The target was the RNA polymerase sigma factor 70 region 4 type 2 domain-containing protein from Candidatus Woesearchaeota archaeon.

Target sequence: MMESESAKIISWFNGLSKEHKLQLVSYFIDELKRLHEVTEQEILGKKEAAIPAGIFDSDTLSSLEAIVKYLKETQKLRFAKIAKLLNRSSKTIWATYHNAVKKMPSSFGFVSSNILIPVSAFSNRSFSTLESLVGFIKDLDYSNHEVALMLRLDDSTIWTIYDRVKRKRGMKH

Starting antibody Fv, numbered sequentially along each chain: VH: QVQLVQSGAEVKKPGASVKVSCKAFGYVDLNYKYHWVRQAPGQGLEWVGWIALSTGDTNYAQKFQGRVTMTRDTSISTAYMELSRLRSDDTAVYYCARREFGEYNTEIWGQGTMVTVSS VL: DIQMTQSPSSVSASVGDRVTIACRASESIFDELNWYQQRPGKAPQLLIYAADDLDSGVPSRFSGSGSGTDFTLTINSLQPEDFATYYCQQYNRYPRTFGGGTKLEIK

Co-folded model of the target and the binder:
Amino acid sequence: MMESESAKIISWFNGLSKEHKLQLVSYFIDELKRLHEVTEQEILGKKEAAIPAGIFDSDTLSSLEAIVKYLKETQKLRFAKIAKLLNRSSKTIWATYHNAVKKMPSSFGFVSSNILIPVSAFSNRSFSTLESLVGFIKDLDYSNHEVALMLRLDDSTIWTIYDRVKRKRGMKH
Amino acid sequence: QVQLVQSGAEVKKPGASVKVSCKAFGYVDLNYKYHWVRQAPGQGLEWVGWIALSTGDTNYAQKFQGRVTMTRDTSISTAYMELSRLRSDDTAVYYCARREFGEYNTEIWGQGTMVTVSS
Amino acid sequence: DIQMTQSPSSVSASVGDRVTIACRASESIFDELNWYQQRPGKAPQLLIYAADDLDSGVPSRFSGSGSGTDFTLTINSLQPEDFATYYCQQYNRYPRTFGGGTKLEIK
Repeated sequence: MMESESAKIISWFNGLSKEHKLQLVSYFIDELKRLHEVTEQEILGKKEAAIPAGIFDSDTLSSLEAIVKYLKETQKLRFAKIAKLLNRSSKTIWATYHNAVKKMPSSFGFVSSNILIPVSAFSNRSFSTLESLVGFIKDLDYSNHEVALMLRLDDSTIWTIYDRVKRKRGMKH
Repeated sequence: QVQLVQSGAEVKKPGASVKVSCKAFGYVDLNYKYHWVRQAPGQGLEWVGWIALSTGDTNYAQKFQGRVTMTRDTSISTAYMELSRLRSDDTAVYYCARREFGEYNTEIWGQGTMVTVSS
Repeated sequence: DIQMTQSPSSVSASVGDRVTIACRASESIFDELNWYQQRPGKAPQLLIYAADDLDSGVPSRFSGSGSGTDFTLTINSLQPEDFATYYCQQYNRYPRTFGGGTKLEIK
């Protein structure tokens, strides 16, 4: 129910002109400050770029393809910035993005997110993208089954990936 | 270092409701789940459910579905558990807990809140 | 629901003894099993997660083993502070379920 209402509001907002979007956002900021005694800084809080886990609920894109497509299209980052954030070459990022678009031409719509993953979670090249993803979510106290449902994978696959993550971290010998 | 401080003991009559709070002190990552676990006097441990502070998403044990409501206030890093239509077998210590992973792995429990239901 | 069966329900032992506590799940839980220690009047304290991984700060005399359905907690060279109740808990499926507990008493 709450997600459905949020999706309707966001869809309506995305259809507004630039001028109307700016006017509306300015109005909501002012009303939040007045009604809830919050500062503009609290409303606009600066945070590290983050990836909603909902982009991985697909069997179409690889984990890296989903991340790169999301950062490029939804976050509007340039390829050089994405490459720096993910600790990968610009050539790799460019190729990954174009493969992602070939597989999924449409942009991500509104992605409801129960979990936000900081982009820095994917910058350690000792782990594959999927290993970093599984490791991060498992660290938030999710079971193998929950992660498997989120990623459209089998429970035993998540178990195997997380075991590998623990070995690479030096948690198992 | 995060610590969980729970609200004080409660005495209630059958049919009433109780709302227990669990406030996190220290750096708080709102993605973490806060579990609620209860223990009747002289008995073992029983999982009630969890809430994620960031989203308000919940998961309740079927036994409590319809009587338990978990909520949160992210501005004060506090989770709440409300149990309604209380009966004598709801008498228990109610704990909140949170698991932290990373370079420093630990599980943090609140001190517990005794809820006594008696006529 | 996944039932967790702990045995024994109680054990008497002396300081320096080795104690083993068993936990059996009614279906496979892979390695998604916690071991808790609870001293009287205190909240439970996690000892072991993922069947055999020690939580931070837990003494090395505690160890866990097993996967699938059969799990064991072992305490080597008991210390006075180890006399408590021990619980296993599975987190493979909701609801998370605990074993019935094992009370470890001084002989």

Every structure and binding outcome here was computed, not measured.

The first mutant, light E32Y, was predicted to be a far worse binder than the starting parent sequence. Glu32, in CDR-L1, had formed a salt bridge with target Lys138, hydrogen-bonded to the backbone of target Asn144 and rested against target Ser143. With tyrosine there, the antibody could not be placed reliably on the target. A bulky neutral ring was probably a poor substitute for a charge in so polar a spot.

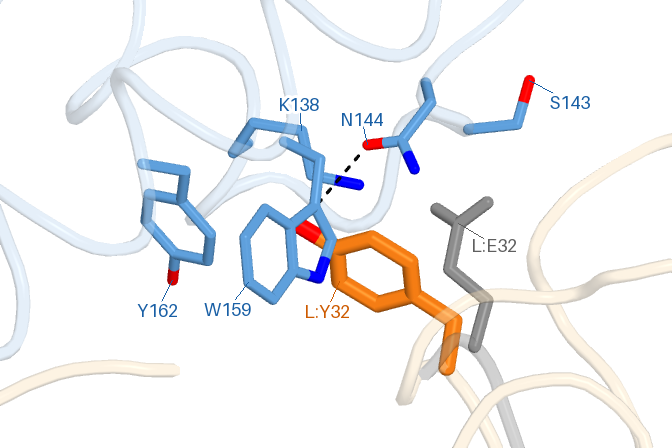
Light E32Y near target Lys138, Ser143 and Asn144, with the old side chain in gray, the new one in orange and target residues in blue. These views use one predicted model apiece and draw its polar contacts as dashes; the text follows the consensus of the predictions, so the two can differ.

Light Y91H and R93Y, both in CDR-L3, left the antibody a weaker binder in the prediction. Position 91 only grazed target Ser143 either way. Tyr93 still lay against target His145 but lacked the arginine's salt bridge to target Asp155. New contacts elsewhere, including a hydrogen bond from light Glu32 to target Asn144, did not compensate. The lost charge pair was a plausible cause, although either mutation could have contributed.

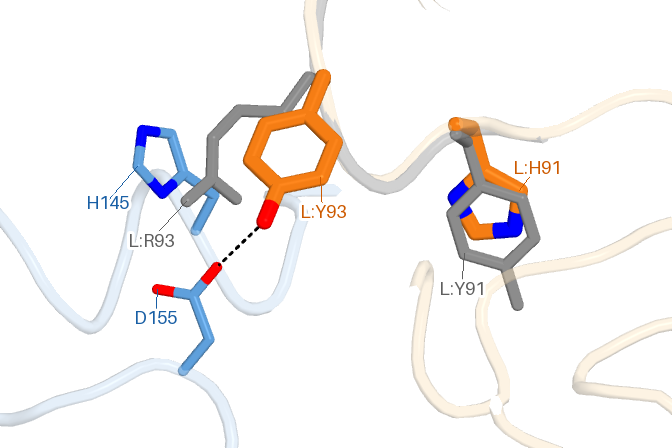
Light Y91H and R93Y with target His145 and Asp155, the old binder overlaid on the new pose.

Light Y91Q, made alone, came out as reducing predicted affinity. Glutamine gained a hydrogen bond to target Asp141, whereas tyrosine had hardly reached the target, so the contacts did not explain the result. Perhaps the ring helped support the antibody's own loops.

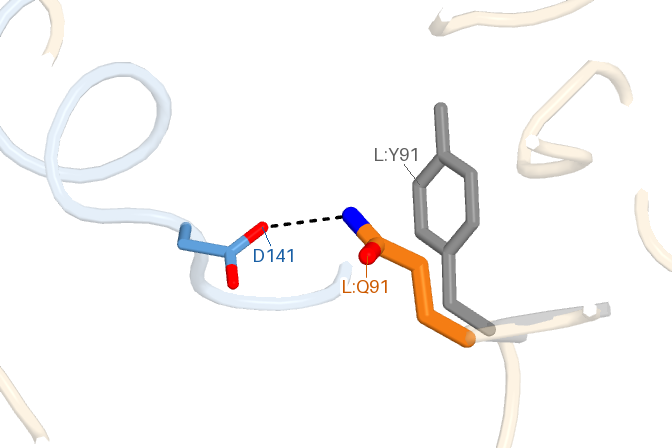
Light Y91Q with target Asp141.

When the antibody took heavy G102H and light R96Y, the complex was expected to form far less readily. Heavy position 102, in CDR-H3, made no consistent target contact before or after. Light Arg96, in CDR-L3, had held target Asp141 by both a salt bridge and a hydrogen bond to its backbone, and tyrosine traded these for a hydrogen bond to target Glu146. That looked like a poor exchange, though replacing a flexible glycine could also have strained the heavy loop.

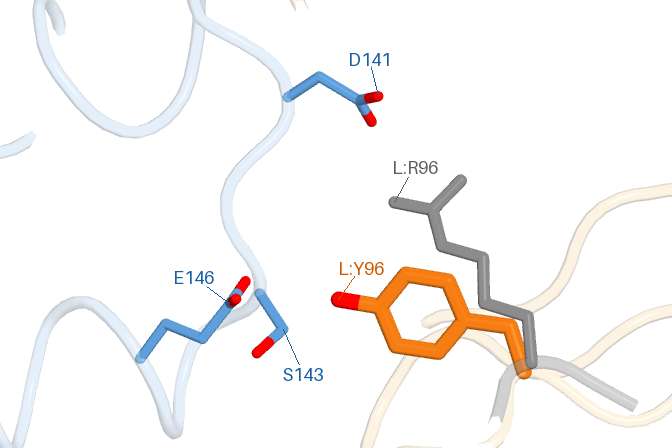
Light R96Y with target Asp141, Ser143 and Glu146.

Light D31L was a large predicted step back from the parent sequence. This CDR-L1 aspartate had sat against target Trp159 and paired with target Lys166. Leucine might seem a natural neighbor for tryptophan, but the mutant gave no trustworthy binding arrangement, suggesting that the negative charge mattered more than added hydrophobic surface.

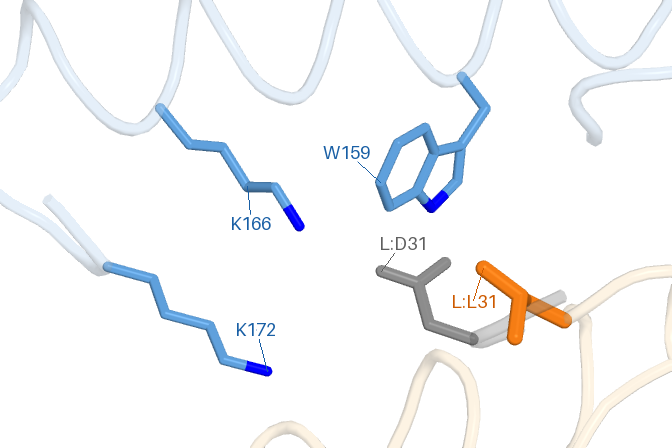
Light D31L with target Trp159, Lys166 and Lys172.

The mutant carrying light F30T and E32R was modelled as a much poorer binder than the parent sequence. Phe30 had covered target Asp155, Ser156 and Trp159, a patch that threonine was probably too small to span. Arginine at 32 reversed the charge that had faced target Lys138. No dependable pose emerged, so lost packing and charge repulsion remained inferences, and their effects could not be separated.

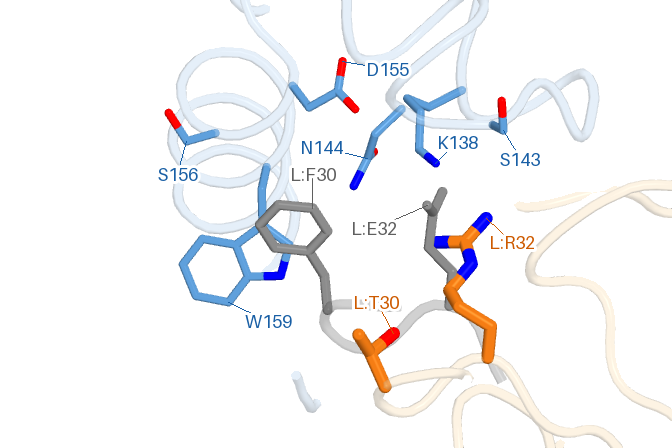
Light F30T and E32R with target Lys138, Asn144, Asp155 and Trp159.

Heavy F101Y left the antibody about as good a binder, as computed. In CDR-H3, tyrosine kept the phenylalanine's contact with target Asp139 and also reached target Asp141, while heavy Asp57 came up against target Asn114. Either aromatic ring seemed acceptable, but the extra contacts brought no clear benefit and the mutation was not kept.

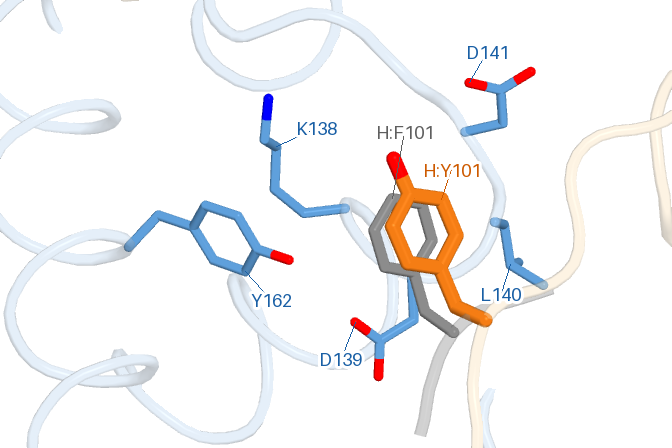
Heavy F101Y with target Asp139, Leu140 and Asp141.

Light Y91G with R93E sharply reduced predicted affinity. The model found no convincing way to seat this mutant. Glutamate put a negative charge where Arg93 had paired with target Asp155, which would be expected to repel, and glycine removed whatever support the Tyr91 ring had provided. Either could have been responsible.

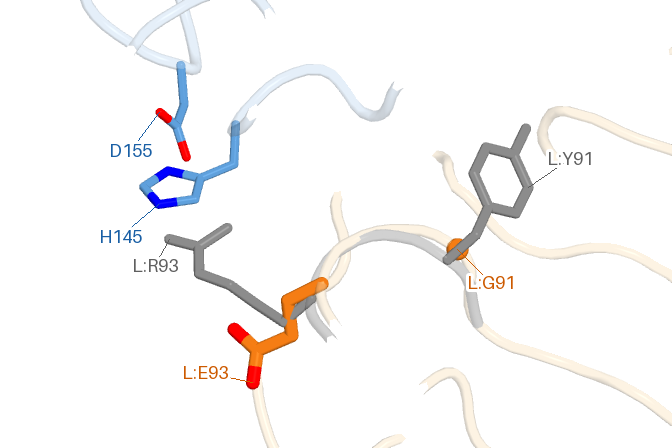
Light Y91G and R93E overlaid on the parent's pose, with target His145 and Asp155.

With heavy R99E and light Y94T, the complex was predicted to form much less readily. Heavy Arg99, in CDR-H3, had rested against target Asp141, and light Tyr94, in CDR-L3, had touched and hydrogen-bonded to target Glu146. The mutant's placement was too uncertain to read new contacts from. An acid beside target Asp141 was a reasonable suspect, but it was never tested alone.

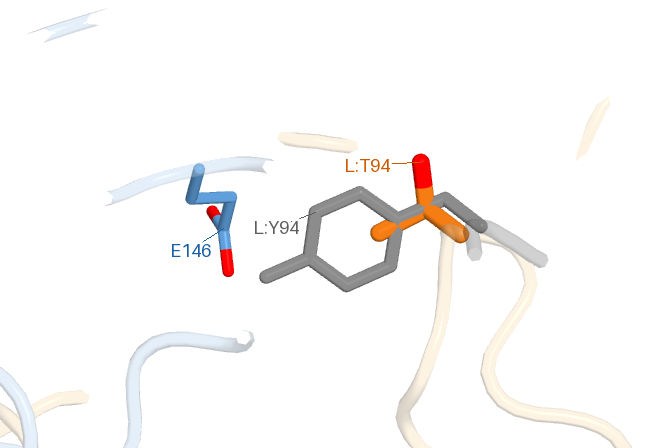
Light Y94T overlaid on the parent's pose, with target Glu146.

Light Y91N was a major regression from the parent sequence in the modelling, which settled on no reliable complex. The tyrosine's marginal contact with target Ser143 could hardly account for that. As with glutamine, the result hinted that this ring had a structural job which a smaller polar side chain could not do.

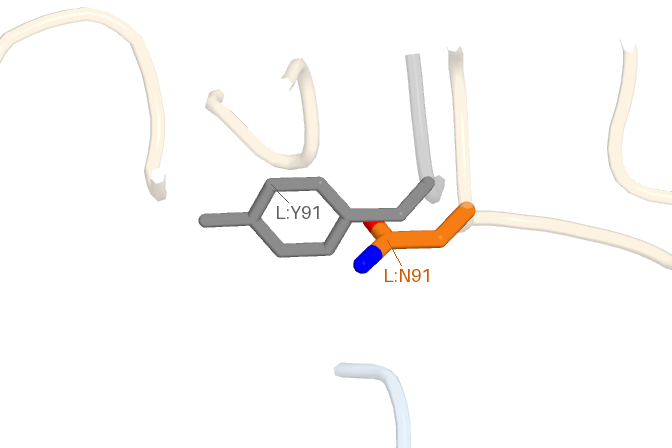
Light Y91N, with no target residue close enough to be drawn.

The heavy R99K and light R93G mutant was predicted to bind less well than the parent sequence. Lysine preserved both the positive charge and the contact with target Asp141. Glycine gave up the packing against target His145 and the salt bridge to target Asp155. The visible losses thus pointed to the light-chain mutation, without clearing the lysine.

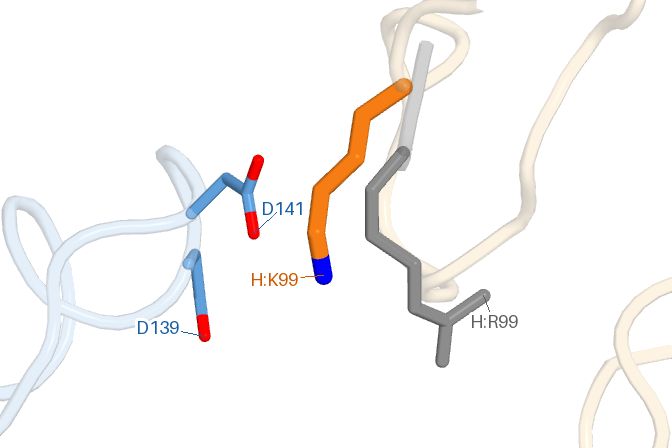
Heavy R99K with target Asp139 and Asp141.

Heavy K33T made the antibody a far weaker predicted binder. Lys33, in CDR-H1, had hydrogen-bonded to the backbone of target Asp141, lain against that residue and target Tyr142, and formed a salt bridge with target Glu146. The mutant had no well-defined pose, presumably because a short, uncharged threonine could not serve those partners. The starting design was still the parent sequence.

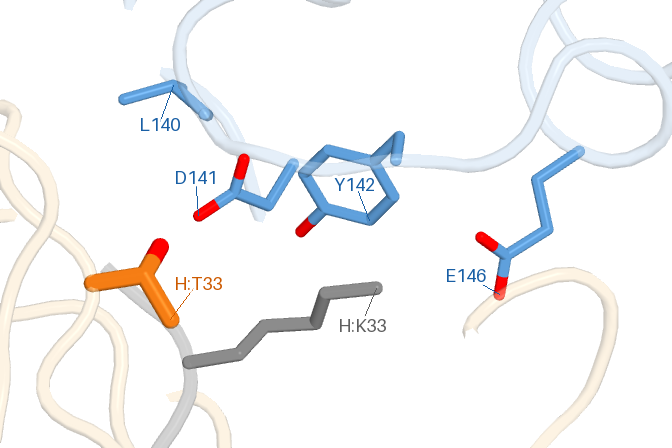
Heavy K33T with target Asp141, Tyr142 and Glu146.

Heavy N31Q with light Y94S enhanced predicted affinity, and this mutant became the parent sequence. In CDR-H1, Asn31 had touched only target Leu140. Glutamine, one methylene longer, kept that contact and also reached target Leu116, packing against it and hydrogen-bonding to its backbone. Light Ser94 lost the tyrosine's hold on target Glu146, while heavy Trp50 gained a contact with target Tyr142. The added reach was an appealing explanation, but neither mutation was isolated, so the credit belonged to the pair.

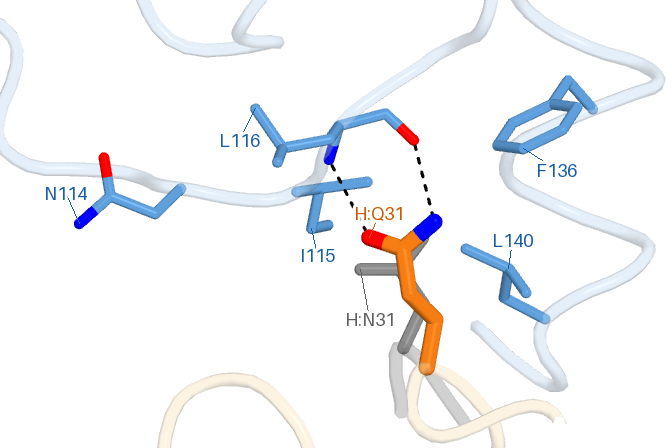
Heavy N31Q with target Leu116, Phe136 and Leu140.

Once light A50D was added to this new parent sequence, the complex was expected to form about as readily. The CDR-L2 alanine had only brushed target Lys166, and aspartate formed a salt bridge with it, while heavy Trp50 lost its contact with target Tyr142. Light Asp31 and Asp53 had paired with that lysine from the start, so another acid may have been redundant. The mutation was not carried forward.

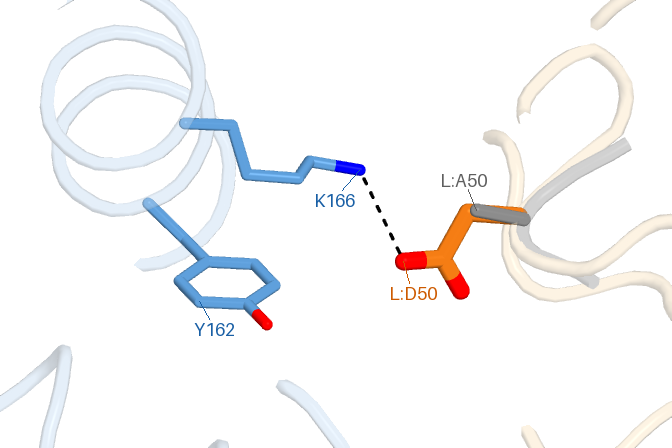
Light A50D with target Tyr162 and Lys166.

Heavy K33R was a predicted improvement on the parent sequence and was kept. Arginine retained the hydrogen bond to the backbone of target Asp141, the contact with target Tyr142 and the salt bridge to target Glu146. It no longer packed against target Asp141, and the heavy Trp50 contact also disappeared, so the contacts alone did not explain the gain. The broad, flat guanidinium group may have made the same interactions with better geometry.

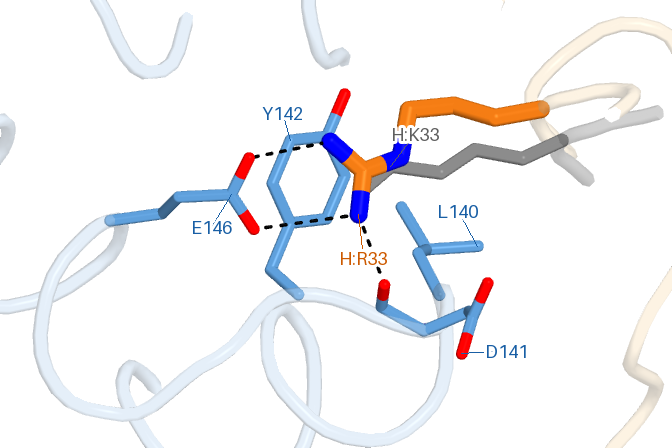
Heavy K33R with target Asp141, Tyr142 and Glu146.

The best design overall combined heavy N31Q, heavy K33R and light Y94S. It was predicted to bind far better than the starting antibody, with moderate confidence in the modelled interface.

Final sequence: VH: QVQLVQSGAEVKKPGASVKVSCKAFGYVDLQYRYHWVRQAPGQGLEWVGWIALSTGDTNYAQKFQGRVTMTRDTSISTAYMELSRLRSDDTAVYYCARREFGEYNTEIWGQGTMVTVSS VL: DIQMTQSPSSVSASVGDRVTIACRASESIFDELNWYQQRPGKAPQLLIYAADDLDSGVPSRFSGSGSGTDFTLTINSLQPEDFATYYCQQYNRSPRTFGGGTKLEIK

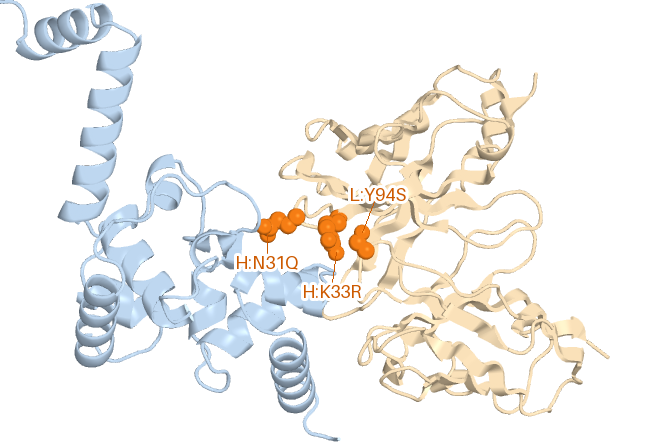
The final complex, with the target in pale blue, the antibody in pale orange and the side chains changed by heavy N31Q, heavy K33R and light Y94S as orange spheres.

Taken together, the predictions favored a binder that matched this target's charges site by site. The acidic residues called for long, positive side chains: heavy 33 for target Glu146, preferably as arginine, light Arg96 and heavy Arg99 around target Asp141, and light Arg93 for target Asp155. Heavy His35 added a hydrogen bond to target Asp141. The lysines called for acids, with light Glu32 facing target Lys138 and light Asp31 and Asp53 facing target Lys166.

Around those charges, the favored design kept aromatic rings at light 30 against target Trp159, at heavy 32 against target Leu140 and at heavy 101, where phenylalanine and tyrosine both served. It also paired glutamine at heavy 31, reaching the backbone of target Leu116, with serine at light 94. The predictions argued against removing or reversing the paired charges, and against replacing light Tyr91, however little it touched the target. An added hydrogen bond or salt bridge was not in itself enough to improve predicted binding.